# Fitting a helical minibinder to a DUF7673 family protein

How can a small helical protein grip a surface where oily side chains, acidic groups and exposed backbone lie side by side? Covering the oily parts releases water, but any polar group covered along with them needs a new partner. This is the problem posed by a site on a DUF7673 family protein from Roseateles sp.

Target sequence, possibly a single domain: MSKKPSAACVLQPHEPMLVQQAEWACRAKDATALAGPAYERLLSLVETGRDSGQLGGVAAFVAATVGLHHFDIYDLRALDVEHSDDVLVCLDAIRWGKCHIADLVPDGFARAYQAAVDWGYAAAV

Starting binder, 75 residues: QAGGGLSFEERDELYALRRKFLSAAVELKERDPGLAPVIKRNAEKAVRAKDAEELLRVAREHERDLEEERRRQGQ

Computed backbone of the complex, before any changes:
């Protein structure tokens, strides 16, 4: 089969790269939509939780999302599945970079900062 | 016109500026505890600033408030 498409066929916008770009944009949008509720749950957990071993890890994650502290990825193994699932949802949105995760919840930076202070990861003003 | 919030890079810069403001606020409060009410009030504004322009306005207001408070204290 030696026939080549005409020049008009070459100009048609049917490209596997365009389909892939659309699929990735859809994944990024979906991940971002899930991240607000997930981040809200993690913030609420550390705002209302009592001293427990796993909540220190959740608070470290929250502090890390706003650059106030580091988060050890192996702490995910110490979290209840429900909470580590929420961390993974947040990380998925963070990697796509469509917006800052703290902007997906009301007063997100202020809440994350206060959580970091409350758990000893940042100095109080 | 193209609507738009901040790009990702602009939002990263905003968050870094907030952290810088908060770090400086902690240092000043430790050096001069008498300024704490002014410092805390303006830190609350800084954590809620929606963009770098608003944060810079907060920072300028903060400097004026500090100067005024020092004058009230006779410094």
């Amino acid at each position: 089969m030696s026939k080549k498409p005409s020049a008009a066929c070459v100009l048609q916008p049917h490209e596997p790269m365009l389909v892939q770009q659309a699929e990735w944009a859809c994944r990024a949008k979906d991940a971002t939509a899930l991240a607000g509720p997930a981040y809200e749950r993690l913030l609420s957990l550390v705002e209302t939780g009592r001293d427990s071993g796993q909540l220190g890890g959740v608070a470290a994650f929250v502090a890390a999302t706003v650059g106030l502290h580091h988060f050890d990825i192996y702490d995910l193994r110490a979290l209840d599945v429900e909470h580590s699932d929420d961390v993974l949802v947040c990380l998925d949105a963070i990697r796509w970079g469509k917006c800052h995760i703290a902007d997906l919840v009301p007063d997100g930076f202020a809440r994350a900062y206060q959580a970091a202070v409350d758990w000893g990861y940042a100095a109080a003003v | 016109q193209a609507g738009g919030g901040l790009s990702f890079e602009e939002r990263d810069e905003l968050y870094a500026l907030r952290r810088k403001f908060l770090s400086a606020a902690v240092e000043l409060k430790e050096r001069d505890p008498g300024l704490a009410p002014v410092i805390k009030r303006n830190a609350e504004k800084a954590v809620r600033a929606k963009d770098a322009e608003e944060l810079l306005r907060v920072a300028r207001e903060h400097e004026r408030d500090l100067e005024e408070e020092r004058r009230r204290q006779g410094q």

The structures here are computed, and every judgment of binding is inferred from them without any measurement. Each variant is made from the parent, the best design up to that point, and compared with it. All substitutions are in the binder.

## The face of the first helix

Do Y15F and K29M, made together in the first helix, damage binding to the target?

Prediction: They do, severely, and the parent stays. In the parent, binder Y15 lies against target V66, H100, A102, D103 and F109 and hydrogen-bonds to D103. Binder K29 touches target V125 and bonds to its backbone. Phenylalanine and methionine lack the polar tips for these bonds, and the variant has no reliable placement on the target. Either substitution, or both, could be responsible.

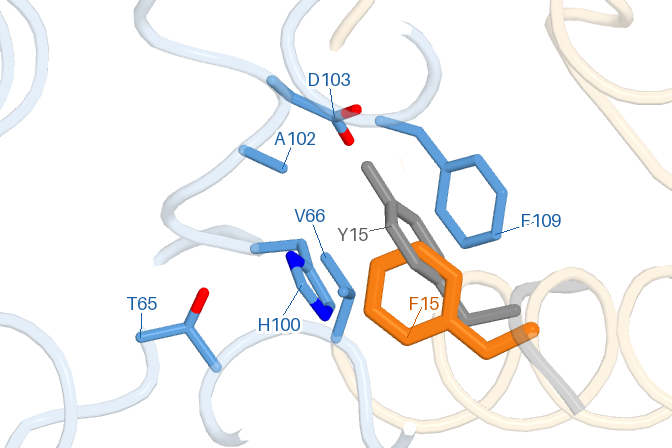
Y15F is overlaid on the parent's pose near target V66, H100, D103 and F109, with the old side chain gray, the new one orange and target residues blue. Here and below, any dashes link polar atoms that lie close in one sampled model; the text goes by what most predictions agree on, which may be fewer bonds.

True or false: with R11S in the first helix, does the binder fall behind its parent?

Prediction: False; it is expected to bind far better and becomes the parent. Arginine touches target H100 and forms a salt bridge with D103. Serine keeps the H100 contact and hydrogen-bonds to D103 instead. Binder F8 also reaches H100, while Y15 stops resting on D103. A short hydroxyl side chain may satisfy the aspartate with less crowding.

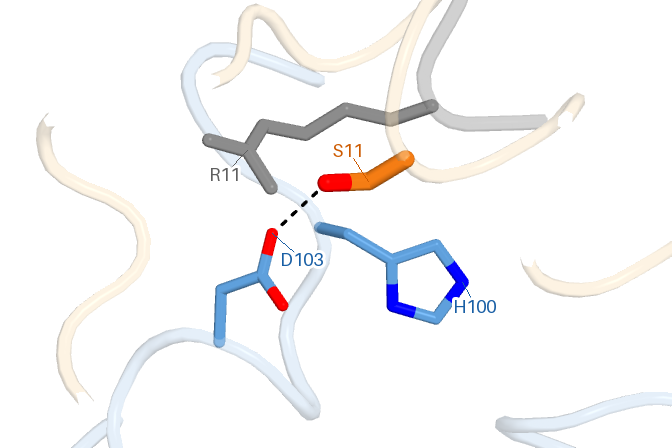
R11S is shown beside target H100 and D103.

In which direction does binding move with F8Q and V26F, both in the first helix?

Prediction: Sharply downward, so neither is kept. Binder F8 covers target C99 and H100, and V26 meets target A123 and V125. The variant cannot be placed with confidence. Glutamine may be too polar for the first patch, or phenylalanine too large for the second, but the pair does not separate these explanations.

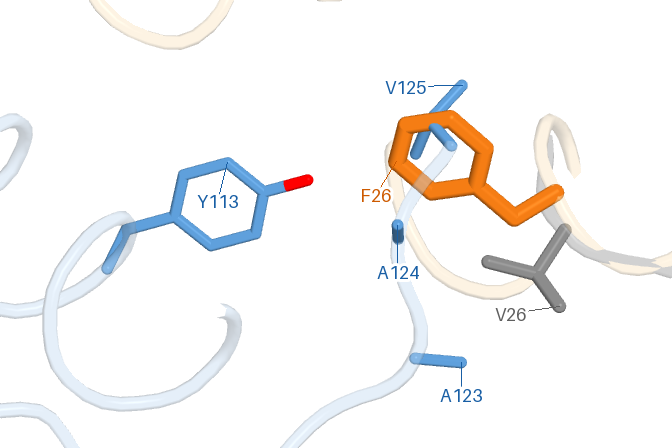
V26F is overlaid on the parent's pose near target Y113, A123, A124 and V125.

Does R18E, midway along the first helix, harm binding?

Prediction: It does; binding suffers greatly and the parent stands. Binder R18 leans on target F109, whereas the glutamate variant yields no dependable complex. Arginine offers a ring a long hydrocarbon stem and a flat cationic end. Glutamate's shorter stem and negative charge probably make a poor cover for it.

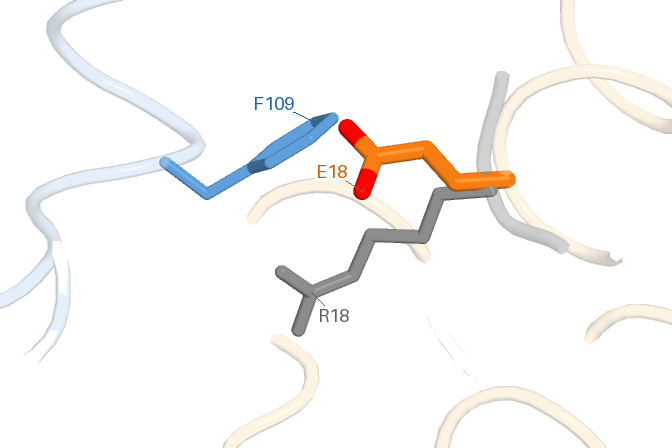
R18E is overlaid on the parent's pose beside target F109.

Is it true that A2P, in the opening loop, together with F8L leaves binding weaker?

Prediction: No; modelled binding improves, and both pass into the new parent. Binder A2 only grazes target D103, and proline similarly brushes C99 and L104. Leucine at position 8 retains phenylalanine's contacts with target C99 and H100 and adds G97. It may fit this loop more closely, or proline may steady the binder's end; neither can be credited alone.

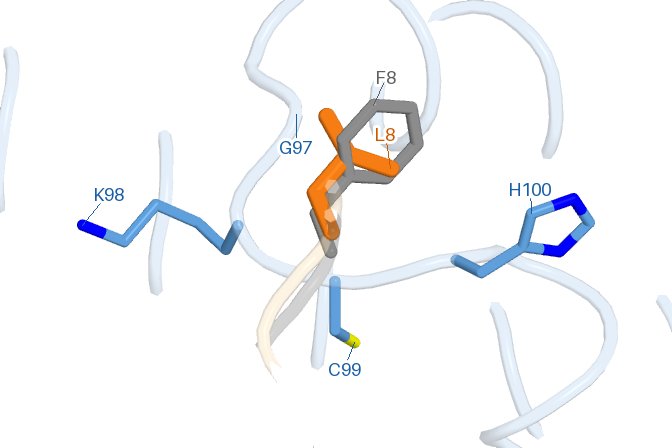
F8L is shown with target G97, K98, C99 and H100.

Which way does L22Y, in the first helix, shift binding?

Prediction: Steeply down, and leucine stays. Binder L22 sits against target F109 and Y113. Tyrosine keeps Y113, leaves F109, reaches L68 and V125, and bonds to the backbone of A123. Binder S11, Y15 and R19 gain bonds to the target backbone too, but L8 and S11 lose their packing against target H100, and Y15 leaves A102. The larger ring may unseat the helix at a cost the new bonds cannot repay.

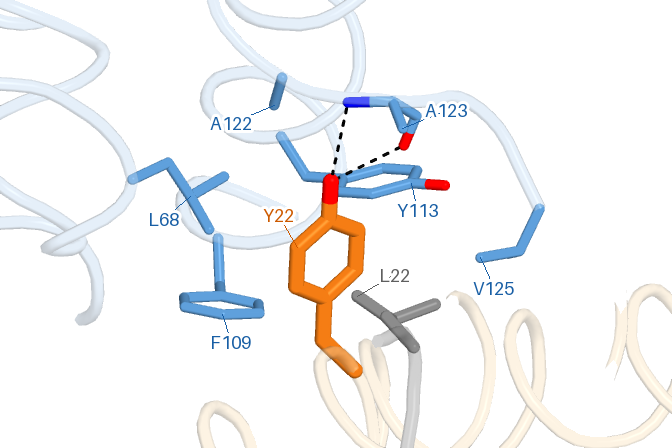
L22Y is shown among target L68, F109, Y113, A123 and V125.

Does S11R, which restores the starting residue, damage binding?

Prediction: It does, heavily, so serine remains. Serine's hydrogen bond to target D103 becomes a salt bridge, the contact with H100 disappears, and binder Y15 again presses on D103. Arginine has now trailed serine in two backgrounds, with and without touching H100, which suggests that its bulk or flexibility is the drawback.

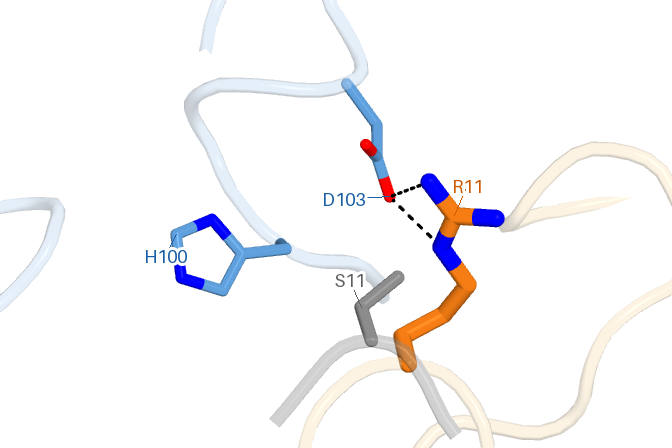
S11R is shown beside target H100 and D103.

True or false: does R18I leave the binder holding the target less well than the parent does?

Prediction: False; it is computed to bind better and becomes the parent. Isoleucine rests on target F109, as arginine does. Binder P2 now settles against target L104 and binder I39 against V125, while Y15 leaves target V66 and L22 leaves F109. The order of isoleucine, then arginine, then glutamate suggests that this ring prefers an uncharged hydrocarbon neighbor.

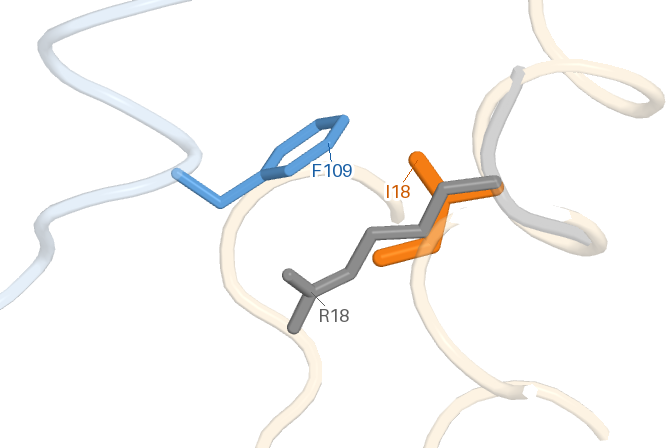
R18I is shown against target F109.

## The second and third helices

What direction does binding take with R48H in the second helix and L66V in the third?

Prediction: Neither up nor down, so the parent is retained. Histidine touches target A110 just as arginine does, and binder position 66 has no lasting target contact with either side chain. Binder K29 loses a bond to the backbone of target A124 at no evident cost.

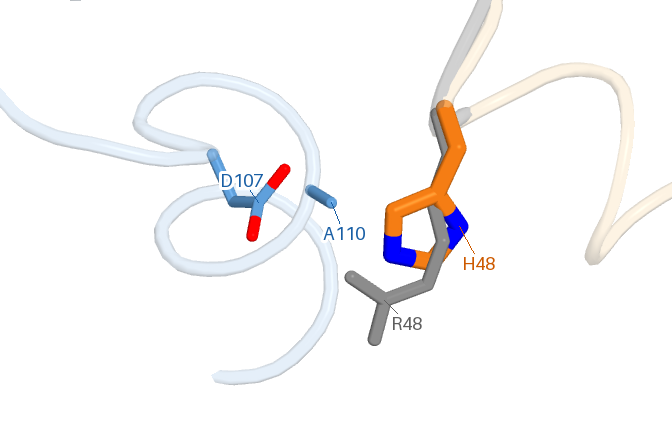
R48H is shown near target D107 and A110.

Does L66V on its own impair binding?

Prediction: It doesn't; binding is stable, and the parent is unchanged. Neither leucine nor valine here engages the target steadily. Binder V26 and I39 slip off target V125, yet the smaller hydrophobic residue appears to be tolerated.

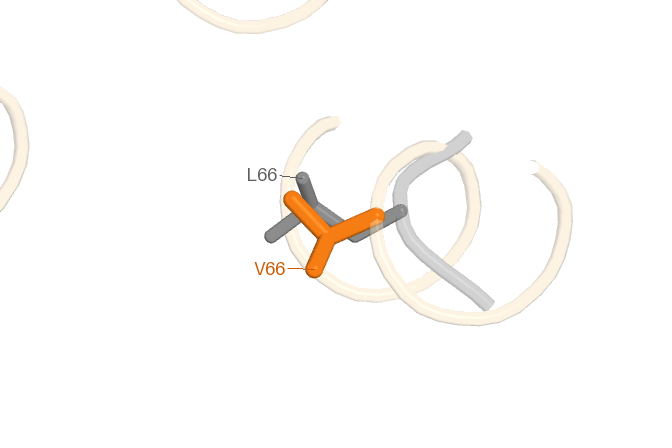
L66V is shown with no target residue close enough to draw.

Is it true that I39L, in the second helix, weakens the binder's hold?

Prediction: No; it should bind about as well, and isoleucine stays. Binder I39 nestles against target V125, which leucine only skims, and binder K29 loses its bond to target A124. With several binder residues surrounding V125, one looser contact may matter little.

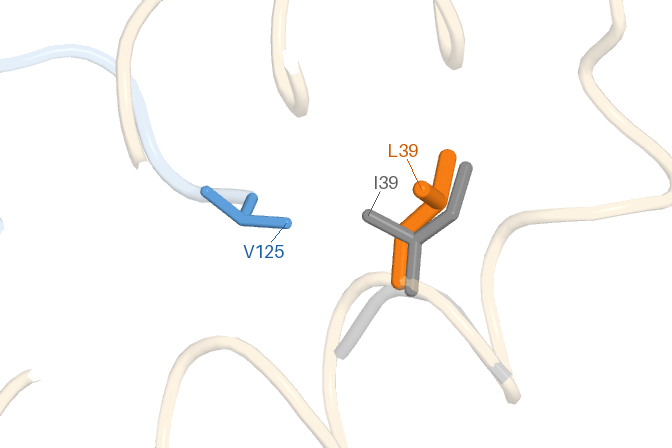
I39L is shown beside target V125.

How does binding respond to H62A in the third helix?

Prediction: It deteriorates greatly, and histidine is kept. Binder H62 has no consistent contact with the target, yet the alanine variant lacks a credible bound arrangement. The contacts do not explain this. Histidine might support the binder's own fold.

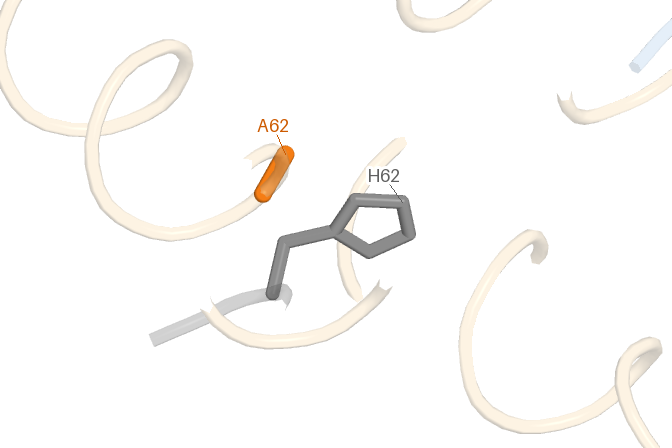
H62A is overlaid on the parent's pose, with no target residue close enough to draw.

Does R48H alone damage binding?

Prediction: It doesn't; binding holds steady, and the parent carries on. Both side chains meet target A110. Binder K40 gains contact with target V125 as I39 loses it, and binder V47 leaves target F109. Touching a small alanine apparently does not require arginine's length or charge.

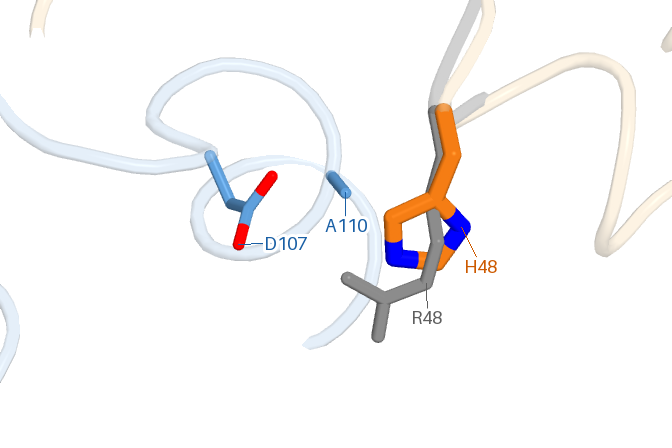
R48H is shown near target D107 and A110.

## The loops and the rim

True or false: does Q1S, at the binder's amino terminus, reduce binding?

Prediction: False; it is expected to bind just as well, and the substitution is not adopted. Neither glutamine nor serine stays in contact with the target, so this exchange of polar residues probably takes place in solvent.

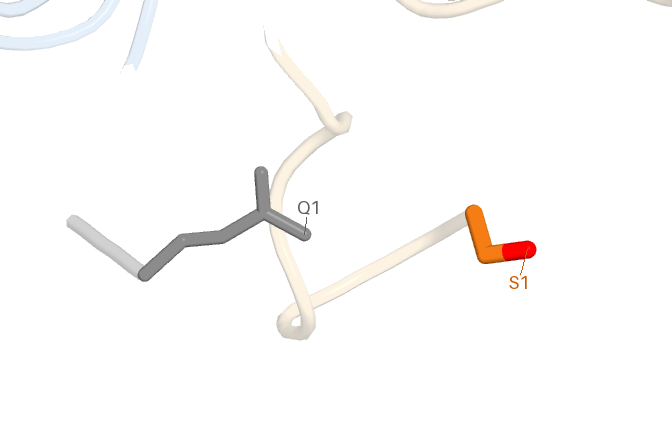
Q1S is shown with the old binder laid onto the new pose and no target residue close enough to draw.

Which way does binding go with P2F in the opening loop?

Prediction: There is no real change, and proline remains. Binder P2 touches target L104, while phenylalanine spreads across L104, V105 and P106. The wider contact brings no clear gain, perhaps because holding a flexible end in place has its own cost.

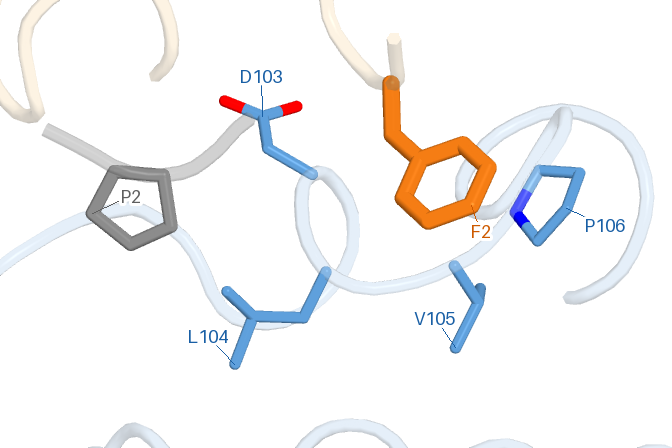
P2F is shown near target D103, L104, V105 and P106, with the old binder laid onto the new pose.

Does K50E, in the loop after the second helix, hurt binding?

Prediction: It does, badly, and lysine is retained. Binder K50 forms a salt bridge with target D107, whereas glutamate finds no steady partner. The binder shifts, with P2 leaving target L104 and S11 losing its packing against H100. Replacing attraction with repulsion between two acids is the likely cause.

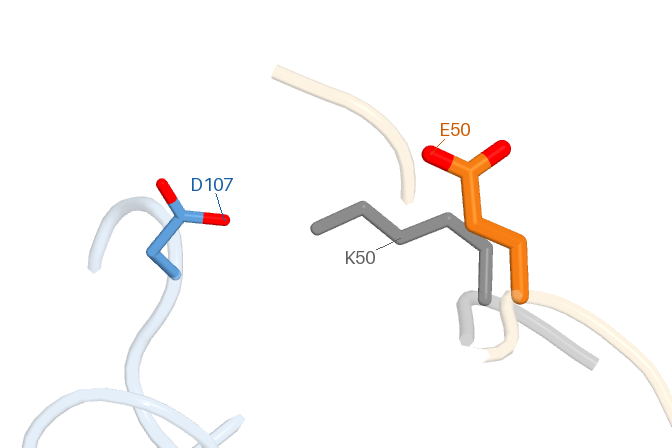
K50E is shown beside target D107.

Is it true that G3I in the opening loop, with K45L in the second helix, lowers binding?

Prediction: True; it binds far less well in the model, and both are discarded. Binder G3 just brushes target D103, K45 has no regular target contact, and the variant cannot be docked convincingly. Isoleucine might restrict the loop or crowd the aspartate, but the contacts do not identify a cause.

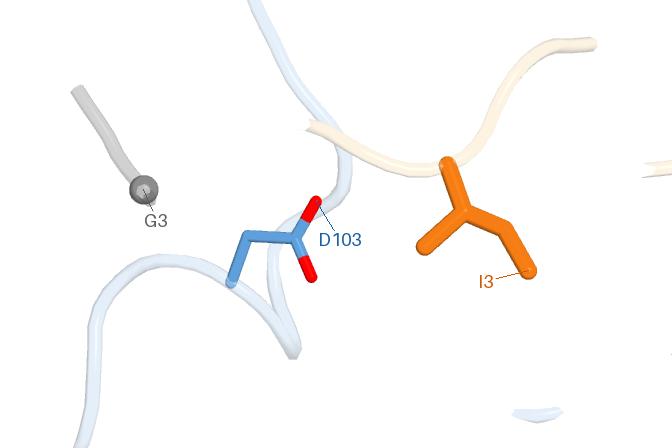
G3I is overlaid on the parent's pose near target D103.

In which direction do N42Y and R48H, both in the second helix, move binding?

Prediction: Far downward, so the parent stands. Binder N42 makes no persistent target contact and R48 touches target A110, while the variant's position is uncertain. Since R48H alone is neutral, suspicion falls on N42Y or on the combination. The contacts leave the mechanism open.

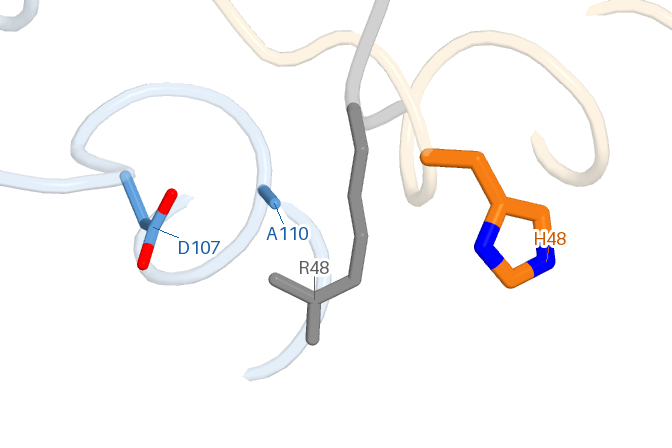
R48H is shown near target D107 and A110.

## The whole interface

The best design overall carries A2P, F8L, R11S and R18I. It is predicted to bind far better than the starting design, through a confidently modelled interface.

Final sequence: QPGGGLSLEESDELYALIRKFLSAAVELKERDPGLAPVIKRNAEKAVRAKDAEELLRVAREHERDLEEERRRQGQ

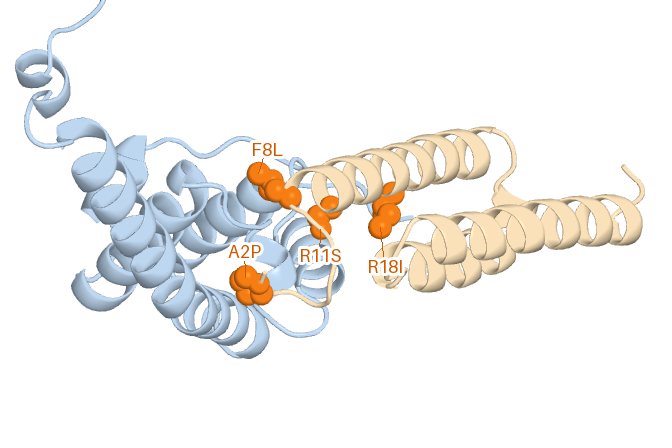
The final complex shows the target in pale blue, the binder in pale orange and the side chains that differ from the start as orange spheres.

What does this target want from a binder? The predictions favor a first helix carrying moderately sized hydrophobic residues: L8 over target G97, C99 and H100, I18 on target F109, and L22 against target Y113. They favor a small hydroxyl at binder position 11 for target D103, and a positive charge at position 50 for target D107.

The modelled interface also uses binder Y15 to cover target H100, A102 and F109 while bonding to D103, and R19 and K29 to bond to the target backbone at V66 and at A124 and V125. Nonpolar binder residues A25, V26, I39 and A43 surround target V125, and V47 meets target F109, A110 and Y113. These roles rest mainly on contacts, since among them only position 39 is varied alone. Binder positions 1, 2, 39, 48 and 66 tolerate the alternatives tried.

The predictions argue against arginine at 11, glutamate at 18 or 50, tyrosine at 22 and alanine at 62, and they advise caution with tyrosine at 42. The pairs Y15F with K29M, F8Q with V26F, and G3I with K45L are also best avoided, although their individual effects remain unknown.